The nanobody (VHH) covered a largely helical surface of a putative pterin-4-alpha-carbinolamine dehydratase from a Marinimicrobia bacterium, where nonpolar side chains lay beside glutamates and an arginine. All structures and binding effects described here were predicted by computation, and none was measured.

Target sequence: MSCLSENEIQDRLLELNGWNFNENAVRKTFTFETYMESIGFINRLAEIAEEANHHPDMVVGWCRIDVAFTSHDQGGVTLACIQMAKAAESVL

Starting binder: QLQLVESGGGLVQAGGSLRLSCTASGSISLAGWFRQGPGKEREFVAYISRRFGRPYYADSVKGRFTISRDNAKNTLYLQMNSLKSEDTAVYYCAAFTPSPAGWDVWGKGTRVTVSS

Predicted starting complex, target first:
Amino acid sequence: MSCLSENEIQDRLLELNGWNFNENAVRKTFTFETYMESIGFINRLAEIAEEANHHPDMVVGWCRIDVAFTSHDQGGVTLACIQMAKAAESVL
Amino acid sequence: QLQLVESGGGLVQAGGSLRLSCTASGSISLAGWFRQGPGKEREFVAYISRRFGRPYYADSVKGRFTISRDNAKNTLYLQMNSLKSEDTAVYYCAAFTPSPAGWDVWGKGTRVTVSS
């Protein structure tokens, strides 16, 4: 699949809450009431990412996880990145 | 097309236990349970990987629910112990598809009602 244009990305992100496109990736920051809830989310996201063979970059803060999807192989955001953003939401 | 059929729902008293089953018409890779309570959005409950049967749980059910699978029977189980009224929901079996990524295959659901 080829990279989406910025207009295509923005249109698809309208269906998602809190995701934005910047620095050549679709990104969202997730916050949690406790640190261990955030670690639990990381583990759930990691397993579905491994199953799909499409992995996010993550920055782990205190009760805060910054998640970014981009295609390193394609050099930009693809439809698969958008699908993975939806999948991350599904395991909150 | 892969089909999922849930069973085992019913009425149970708080503190009780119930076991749900989900039978697939074929082989499934990664599968799990979601639920939708009255007036709520569908939420994740648990899923289990195919390879080593590693389970993953929502924080609200950890320690009370156990997910397992029998690959020879294409069957997924959810053992629900120490049930609470907030566990009342329609429980859905779902299978994750890797490409395109997502929970694209769903059962019709089985209703669980927990009375106080």

Residues are numbered sequentially along each chain, without an antibody numbering scheme. Each variant carried one replacement in the binder and was compared with the running best, initially the starting design.

## Variant 1: Y56T

Y56T, just past CDR2, came out behind in the prediction and was dropped. Tyr56 had rested against the target's Asn43, Arg44 and Glu47 and hydrogen-bonded to Glu47. The threonine variant could not be placed reliably on the target, so the cause remained unclear.

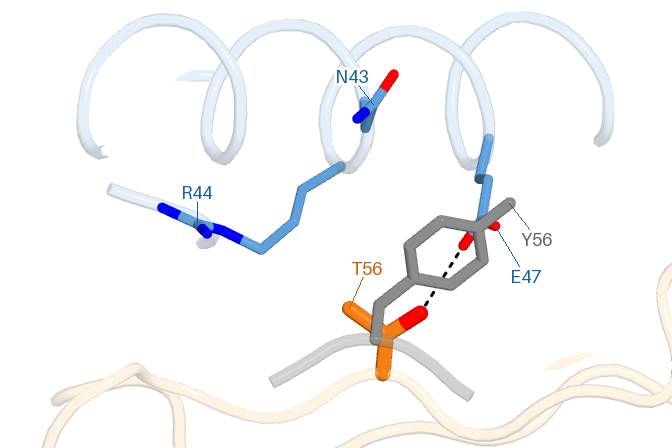
Y56T with target Asn43, Arg44 and Glu47, showing the old side chain in gray, the new one in orange and target residues in blue. Throughout, dashed lines are the polar contacts of just the one model drawn; only those that persist from model to model count as bonds in the text.

## Variant 2: F52S

F52S, in CDR2, was expected to enhance affinity and was carried forward. Phe52 had made no consistent contact, and Ser52 only grazed the target's Glu47. A small polar residue may have suited this loop better than an unengaged aromatic ring, although the contacts did little to explain the gain.

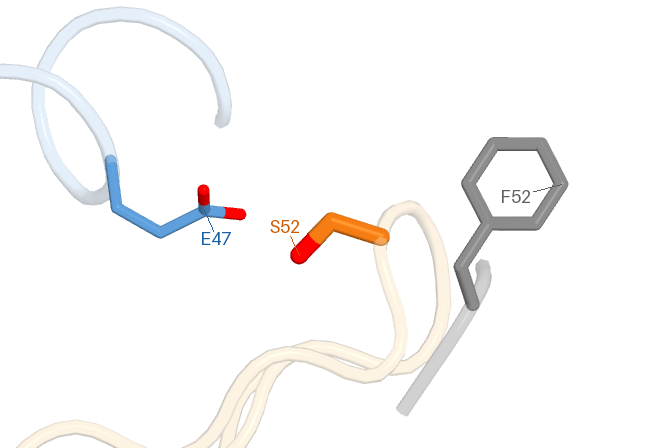
F52S beside target Glu47.

## Variant 3: L30Q

L30Q, in CDR1, fell far behind the new running best in the prediction. Leu30 had lain against the target's Ile48 and Glu51, whereas the glutamine variant had no dependable binding geometry. A polar amide was probably a poor substitute for a branched hydrocarbon next to the isoleucine.

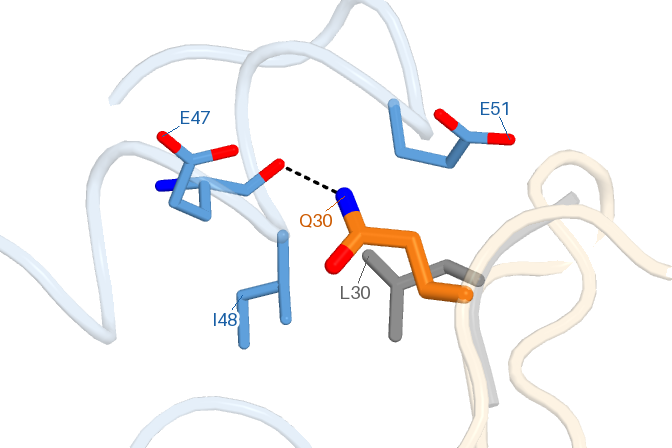
L30Q with target Glu47, Ile48 and Glu51.

## Variant 4: A101M

The CDR3 replacement A101M was expected to reduce affinity and was not kept. Ala101 had brushed the target's Ala52, Gln83 and Met84. Methionine pressed against these and reached target Ala80, but the binder's Phe96 lost contact with target Glu51. The added bulk may have disturbed neighboring packing by more than it contributed.

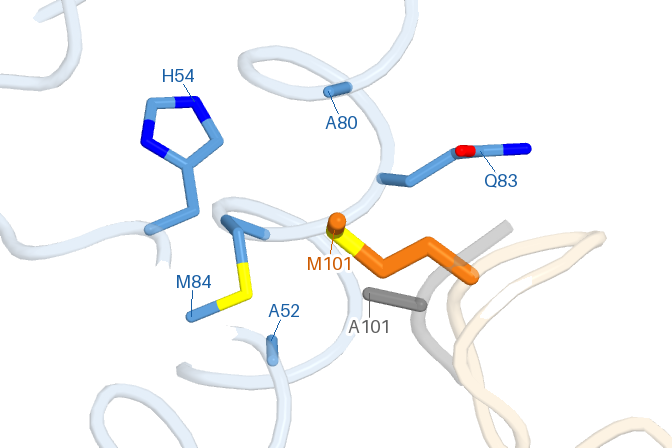
A101M among target Ala52, His54, Ala80, Gln83 and Met84.

## Variant 5: L30S

A large reduction in affinity was predicted for L30S. Serine hydrogen-bonded to the target's Glu51 through both backbone and side chain, but gave up leucine's packing against target Ile48 and Glu51. Although the binder's Pro98 now met that glutamate, its Tyr47 and Phe96 lost target Val91 and Ala87, respectively. The new hydrogen bonds apparently could not repay the lost nonpolar contact, and leucine stayed.

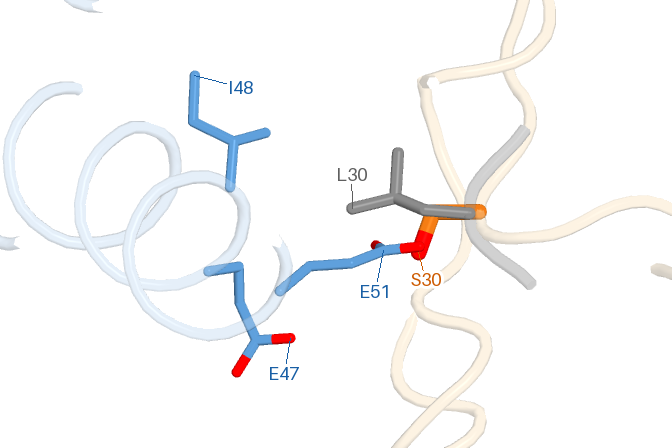
L30S with target Glu47, Ile48 and Glu51.

## Variant 6: W103L

With W103L, late in CDR3, the design came out far behind in the prediction. Trp103 had hydrogen-bonded to the target's Ser90. Leucine offers neither the indole NH nor the broad ring, and either loss could explain why this variant found no reliable placement.

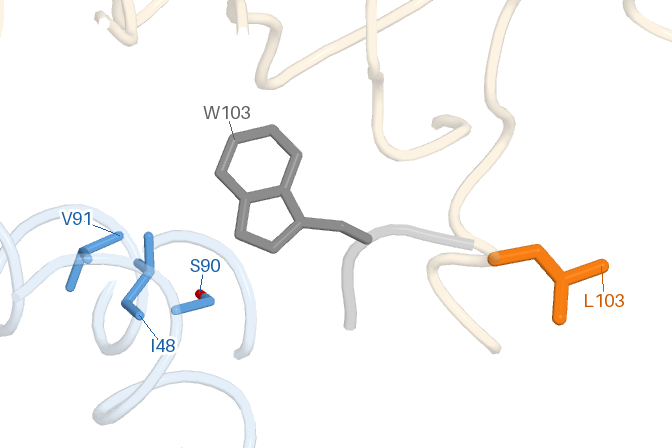
W103L laid onto the earlier design's pose, with target Ile48, Ser90 and Val91.

## Variant 7: A31M

A31M, in CDR1, left predicted affinity essentially unchanged and was not adopted. Neither alanine nor methionine engaged the target consistently, so the longer side chain appeared to add nothing to the interface.

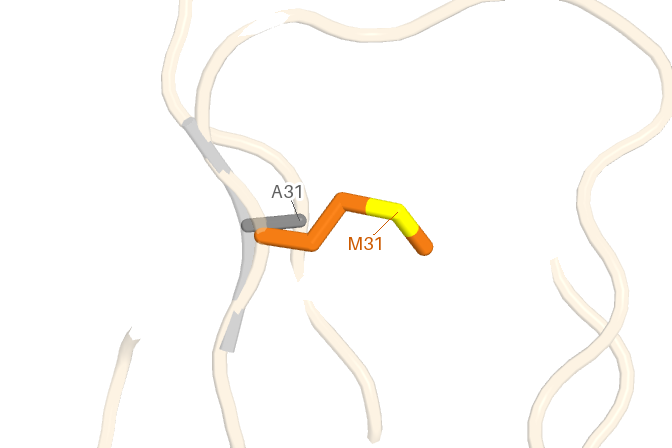
A31M, with no target residue close enough to be drawn.

## Variant 8: Y47F

Y47F, at the start of CDR2, came out ahead in the prediction and joined F52S in the running best. Tyr47 had sat against the target's Arg44, Glu47, Ile48 and Val91 and hydrogen-bonded to the Arg44 backbone. Phenylalanine kept the packing without that bond. Burying a hydroxyl means stripping water from it, and here the bond may not have covered that cost.

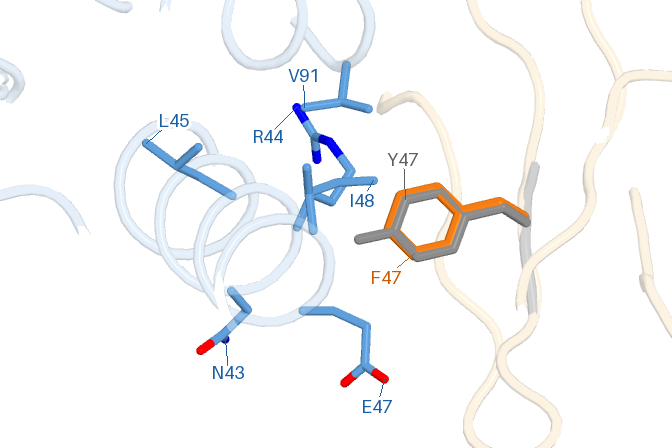
Y47F among target Asn43, Arg44, Leu45, Glu47, Ile48 and Val91.

## Variant 9: F96M

F96M, in CDR3, was expected to reduce affinity and was set aside. Phe96 had spanned the target's Ile48, Glu51 and Ala87, of which methionine retained only Ile48. The binder's Pro98 and Pro100 gained contact with target Glu51 and Gln83, respectively, but this seemingly did not make up for the flat ring's coverage.

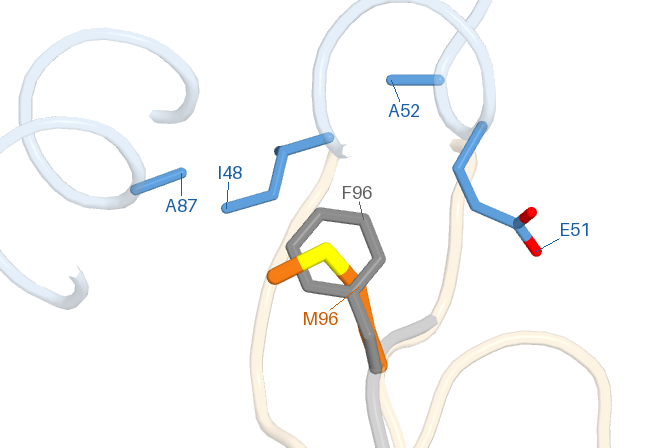
F96M with target Ile48, Glu51, Ala52 and Ala87.

## Variant 10: S49N

The prediction put S49N, in CDR2, level with the running best, and serine was retained. Like serine, asparagine touched and hydrogen-bonded to the target's Glu47. The binder's Arg51 lost its salt bridge to that glutamate and its contact with target Glu50, suggesting that these interactions contributed little.

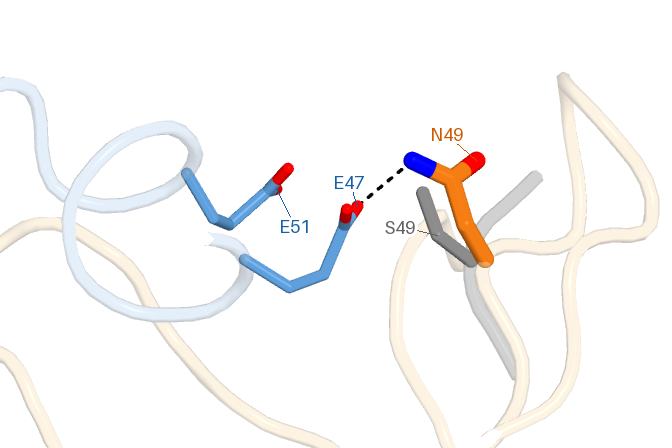
S49N beside target Glu47 and Glu51.

## Variant 11: F96I

F96I was expected to reduce affinity sharply. Isoleucine still met the target's Ile48 and Glu51 but, unlike phenylalanine, missed Ala87. The binder's Phe47 and Ser49 also lost packing against target Ile48 and Glu47, respectively, and its Tyr57 lost a backbone hydrogen bond to target Arg44. The shorter, beta-branched side chain may have changed how the whole binder sat.

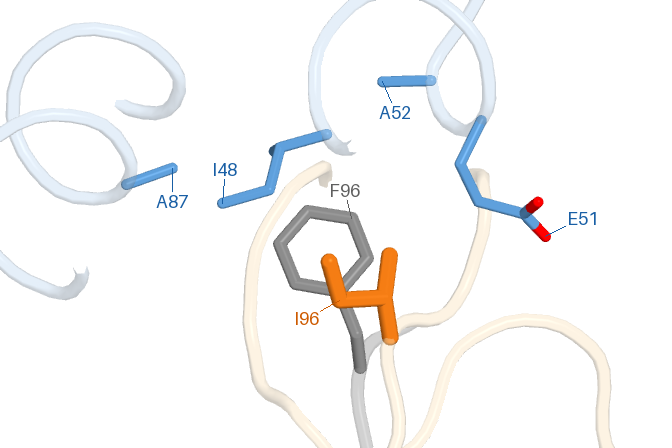
F96I with target Ile48, Glu51, Ala52 and Ala87.

## Variant 12: Y56S

Y56S came out about even in the prediction and was not carried forward. Of tyrosine's target partners, Asn43, Arg44 and Glu47, serine kept only Arg44. The binder's Ser49 also let go of Glu47, while its Arg54 formed a salt bridge there, perhaps in compensation. Why serine was tolerated when threonine was not remained unclear, though the two were tried in different backgrounds.

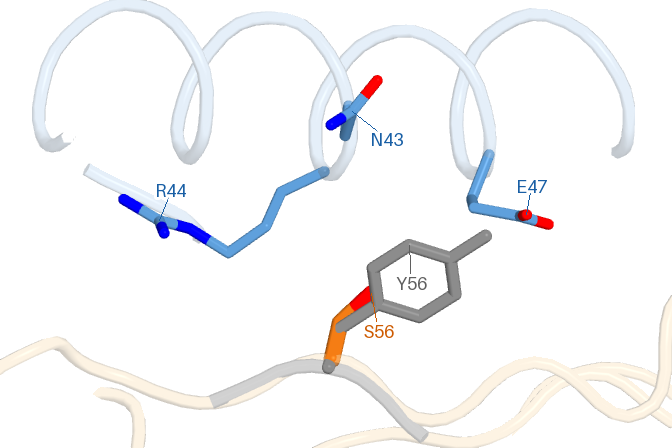
Y56S with target Asn43, Arg44 and Glu47.

## Variant 13: W103Y

W103Y trailed the running best by a wide margin in the prediction. Trp103 by now leaned on the target's Ile48 as well as hydrogen-bonding to Ser90, while the tyrosine variant's placement was uncertain. Since leucine had also fared poorly, the particular shape of the indole and the position of its NH probably mattered.

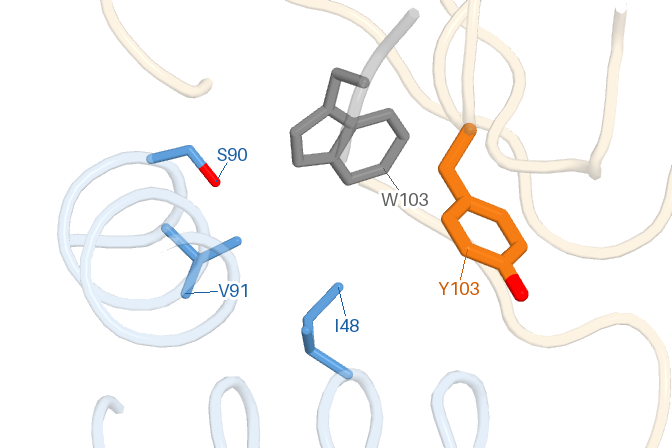
W103Y laid onto the earlier design's pose, with target Ile48, Ser90 and Val91.

## Variant 14: P98A

No appreciable change in affinity was expected from P98A, in CDR3, and proline stayed. Both residues only skimmed the target's Glu51 and Ala52. A new hydrogen bond from the backbone of the binder's Ala101 to target Gln83 brought no evident benefit.

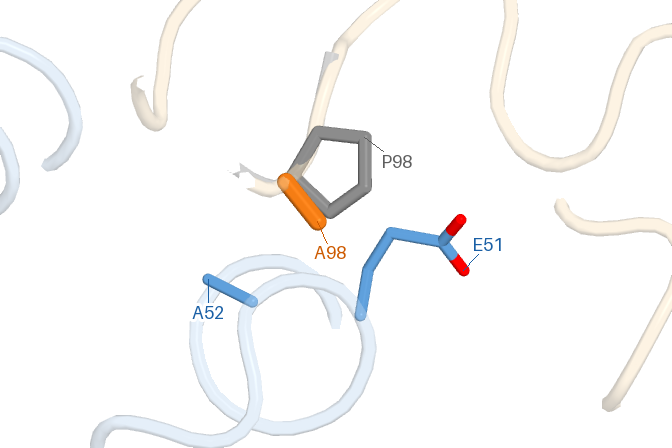
P98A beside target Glu51 and Ala52.

## Variant 15: R51Q

R51Q, in CDR2, roughly matched the running best in the prediction and was not kept. Arg51 had formed a salt bridge with the target's Glu47 and lain along Glu50, whereas glutamine made no lasting contact. As with S49N, the bridge seemed dispensable, perhaps because water competes well for exposed charges.

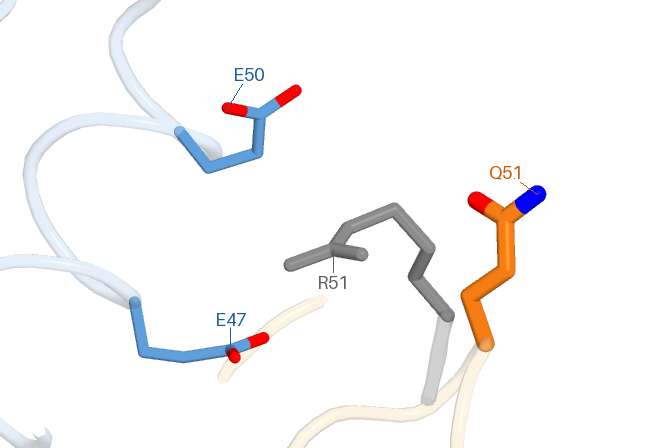
R51Q with target Glu47 and Glu50.

## Variant 16: P98T

Predicted affinity held steady with P98T, which was not adopted. Threonine settled against the target's Glu51, where proline had made only glancing contact with Glu51 and Ala52. Together with the alanine result, this suggested a tolerant position at the edge of the interface.

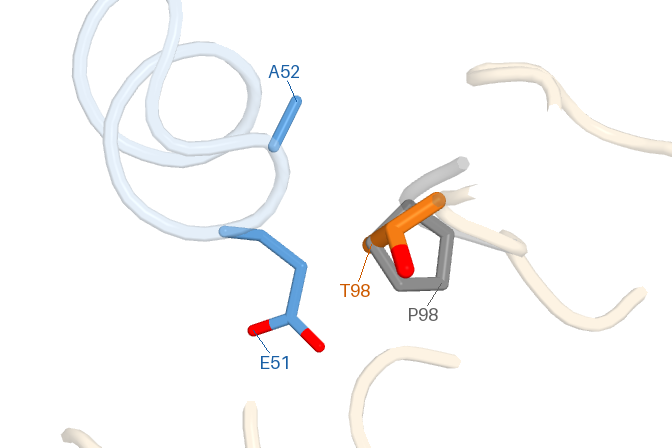
P98T beside target Glu51 and Ala52.

## Variant 17: F47W

F47W came out far behind in the prediction. Tryptophan kept phenylalanine's contacts with the target's Arg44, Glu47 and Val91 but lost Ile48. The binder's Phe44 and Ser49 lost packing against target Val91 and Glu47, respectively, and its Tyr57 backbone no longer bonded to target Arg44. Although binder Pro100 reached target Gln83, the indole appeared too large for this site.

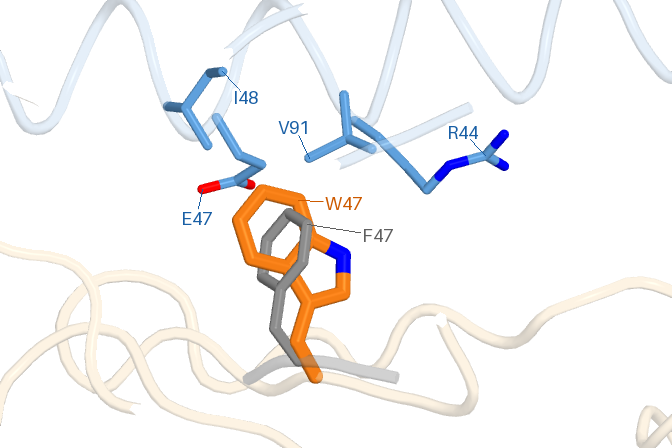
F47W among target Arg44, Glu47, Ile48 and Val91.

## Variant 18: Y56F

Y56F was expected to leave affinity about the same, and tyrosine was retained. Phenylalanine preserved the packing against the target's Asn43, Arg44 and Glu47 without the hydrogen bond to Glu47, implying that the hydroxyl gave little net benefit.

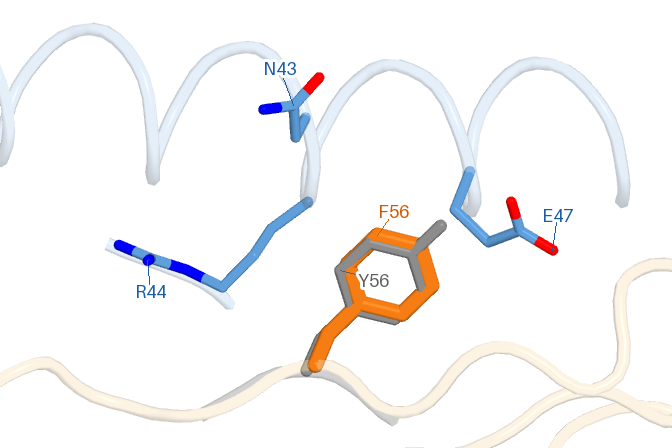
Y56F with target Asn43, Arg44 and Glu47.

## Variant 19: L30Y

For L30Y, the predicted loss of affinity was large. Tyrosine hydrogen-bonded to the backbone and side chain of the target's Glu47 and still touched Glu51, but lacked leucine's contact with Ile48. Target Glu51 gained a salt bridge with binder Arg50 and contact with binder Pro98, while losing its hydrogen bond to binder Ser29. The binder's Ser49 and Phe96 lost packing against target Glu47 and Ala87, respectively. Again, added polar interactions seemed unable to replace leucine's nonpolar fit.

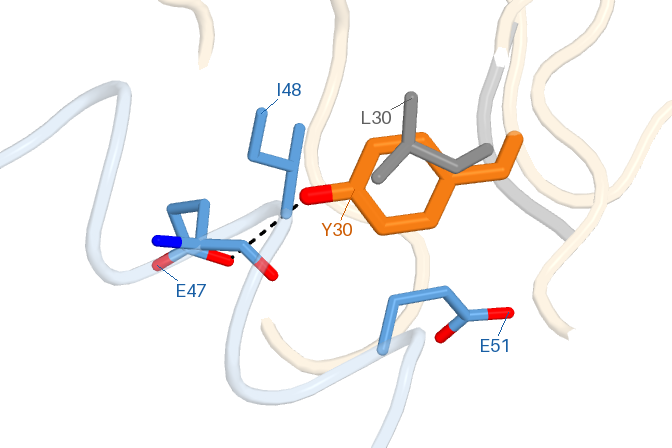
L30Y with target Glu47, Ile48 and Glu51.

## The resulting design

The overall best design carried Y47F+F52S. It came out far ahead of the starting design in the prediction, with a confidently modelled interface.

Final binder: QLQLVESGGGLVQAGGSLRLSCTASGSISLAGWFRQGPGKEREFVAFISRRSGRPYYADSVKGRFTISRDNAKNTLYLQMNSLKSEDTAVYYCAAFTPSPAGWDVWGKGTRVTVSS

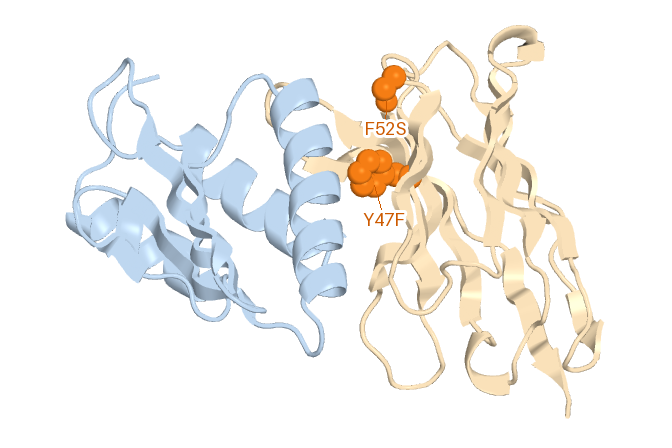
The whole final complex, with the target in pale blue, the binder in pale orange and the Y47F+F52S side chains as orange spheres.

## What the target wants from a binder

The predictions favored closely fitted nonpolar side chains around the target's Ile48 and nearby Ala87 and Val91. Binder positions 30, 47, 96 and 103 appeared to carry the interface. Leucine was preferred at 30, phenylalanine at 47 and 96, and tryptophan, hydrogen-bonded to target Ser90, at 103. The binder's Phe44 packing and the hydrogen bonds from its Ser29 and Tyr57 accompanied this core, but those residues were never replaced.

Elsewhere on the binder, the predictions favored serine over phenylalanine at 52 and alanine over methionine at 101. Positions 31, 49, 51 and 98 tolerated the replacements tried, and 56 accepted phenylalanine or serine, though threonine came out behind.

The predictions argued against enlarging the ring at 47, exchanging the aromatic residues at 96 and 103, or trading the packing of Leu30 for hydrogen bonds. Additional polar contacts with the target's glutamates did not by themselves bring a predicted gain in affinity.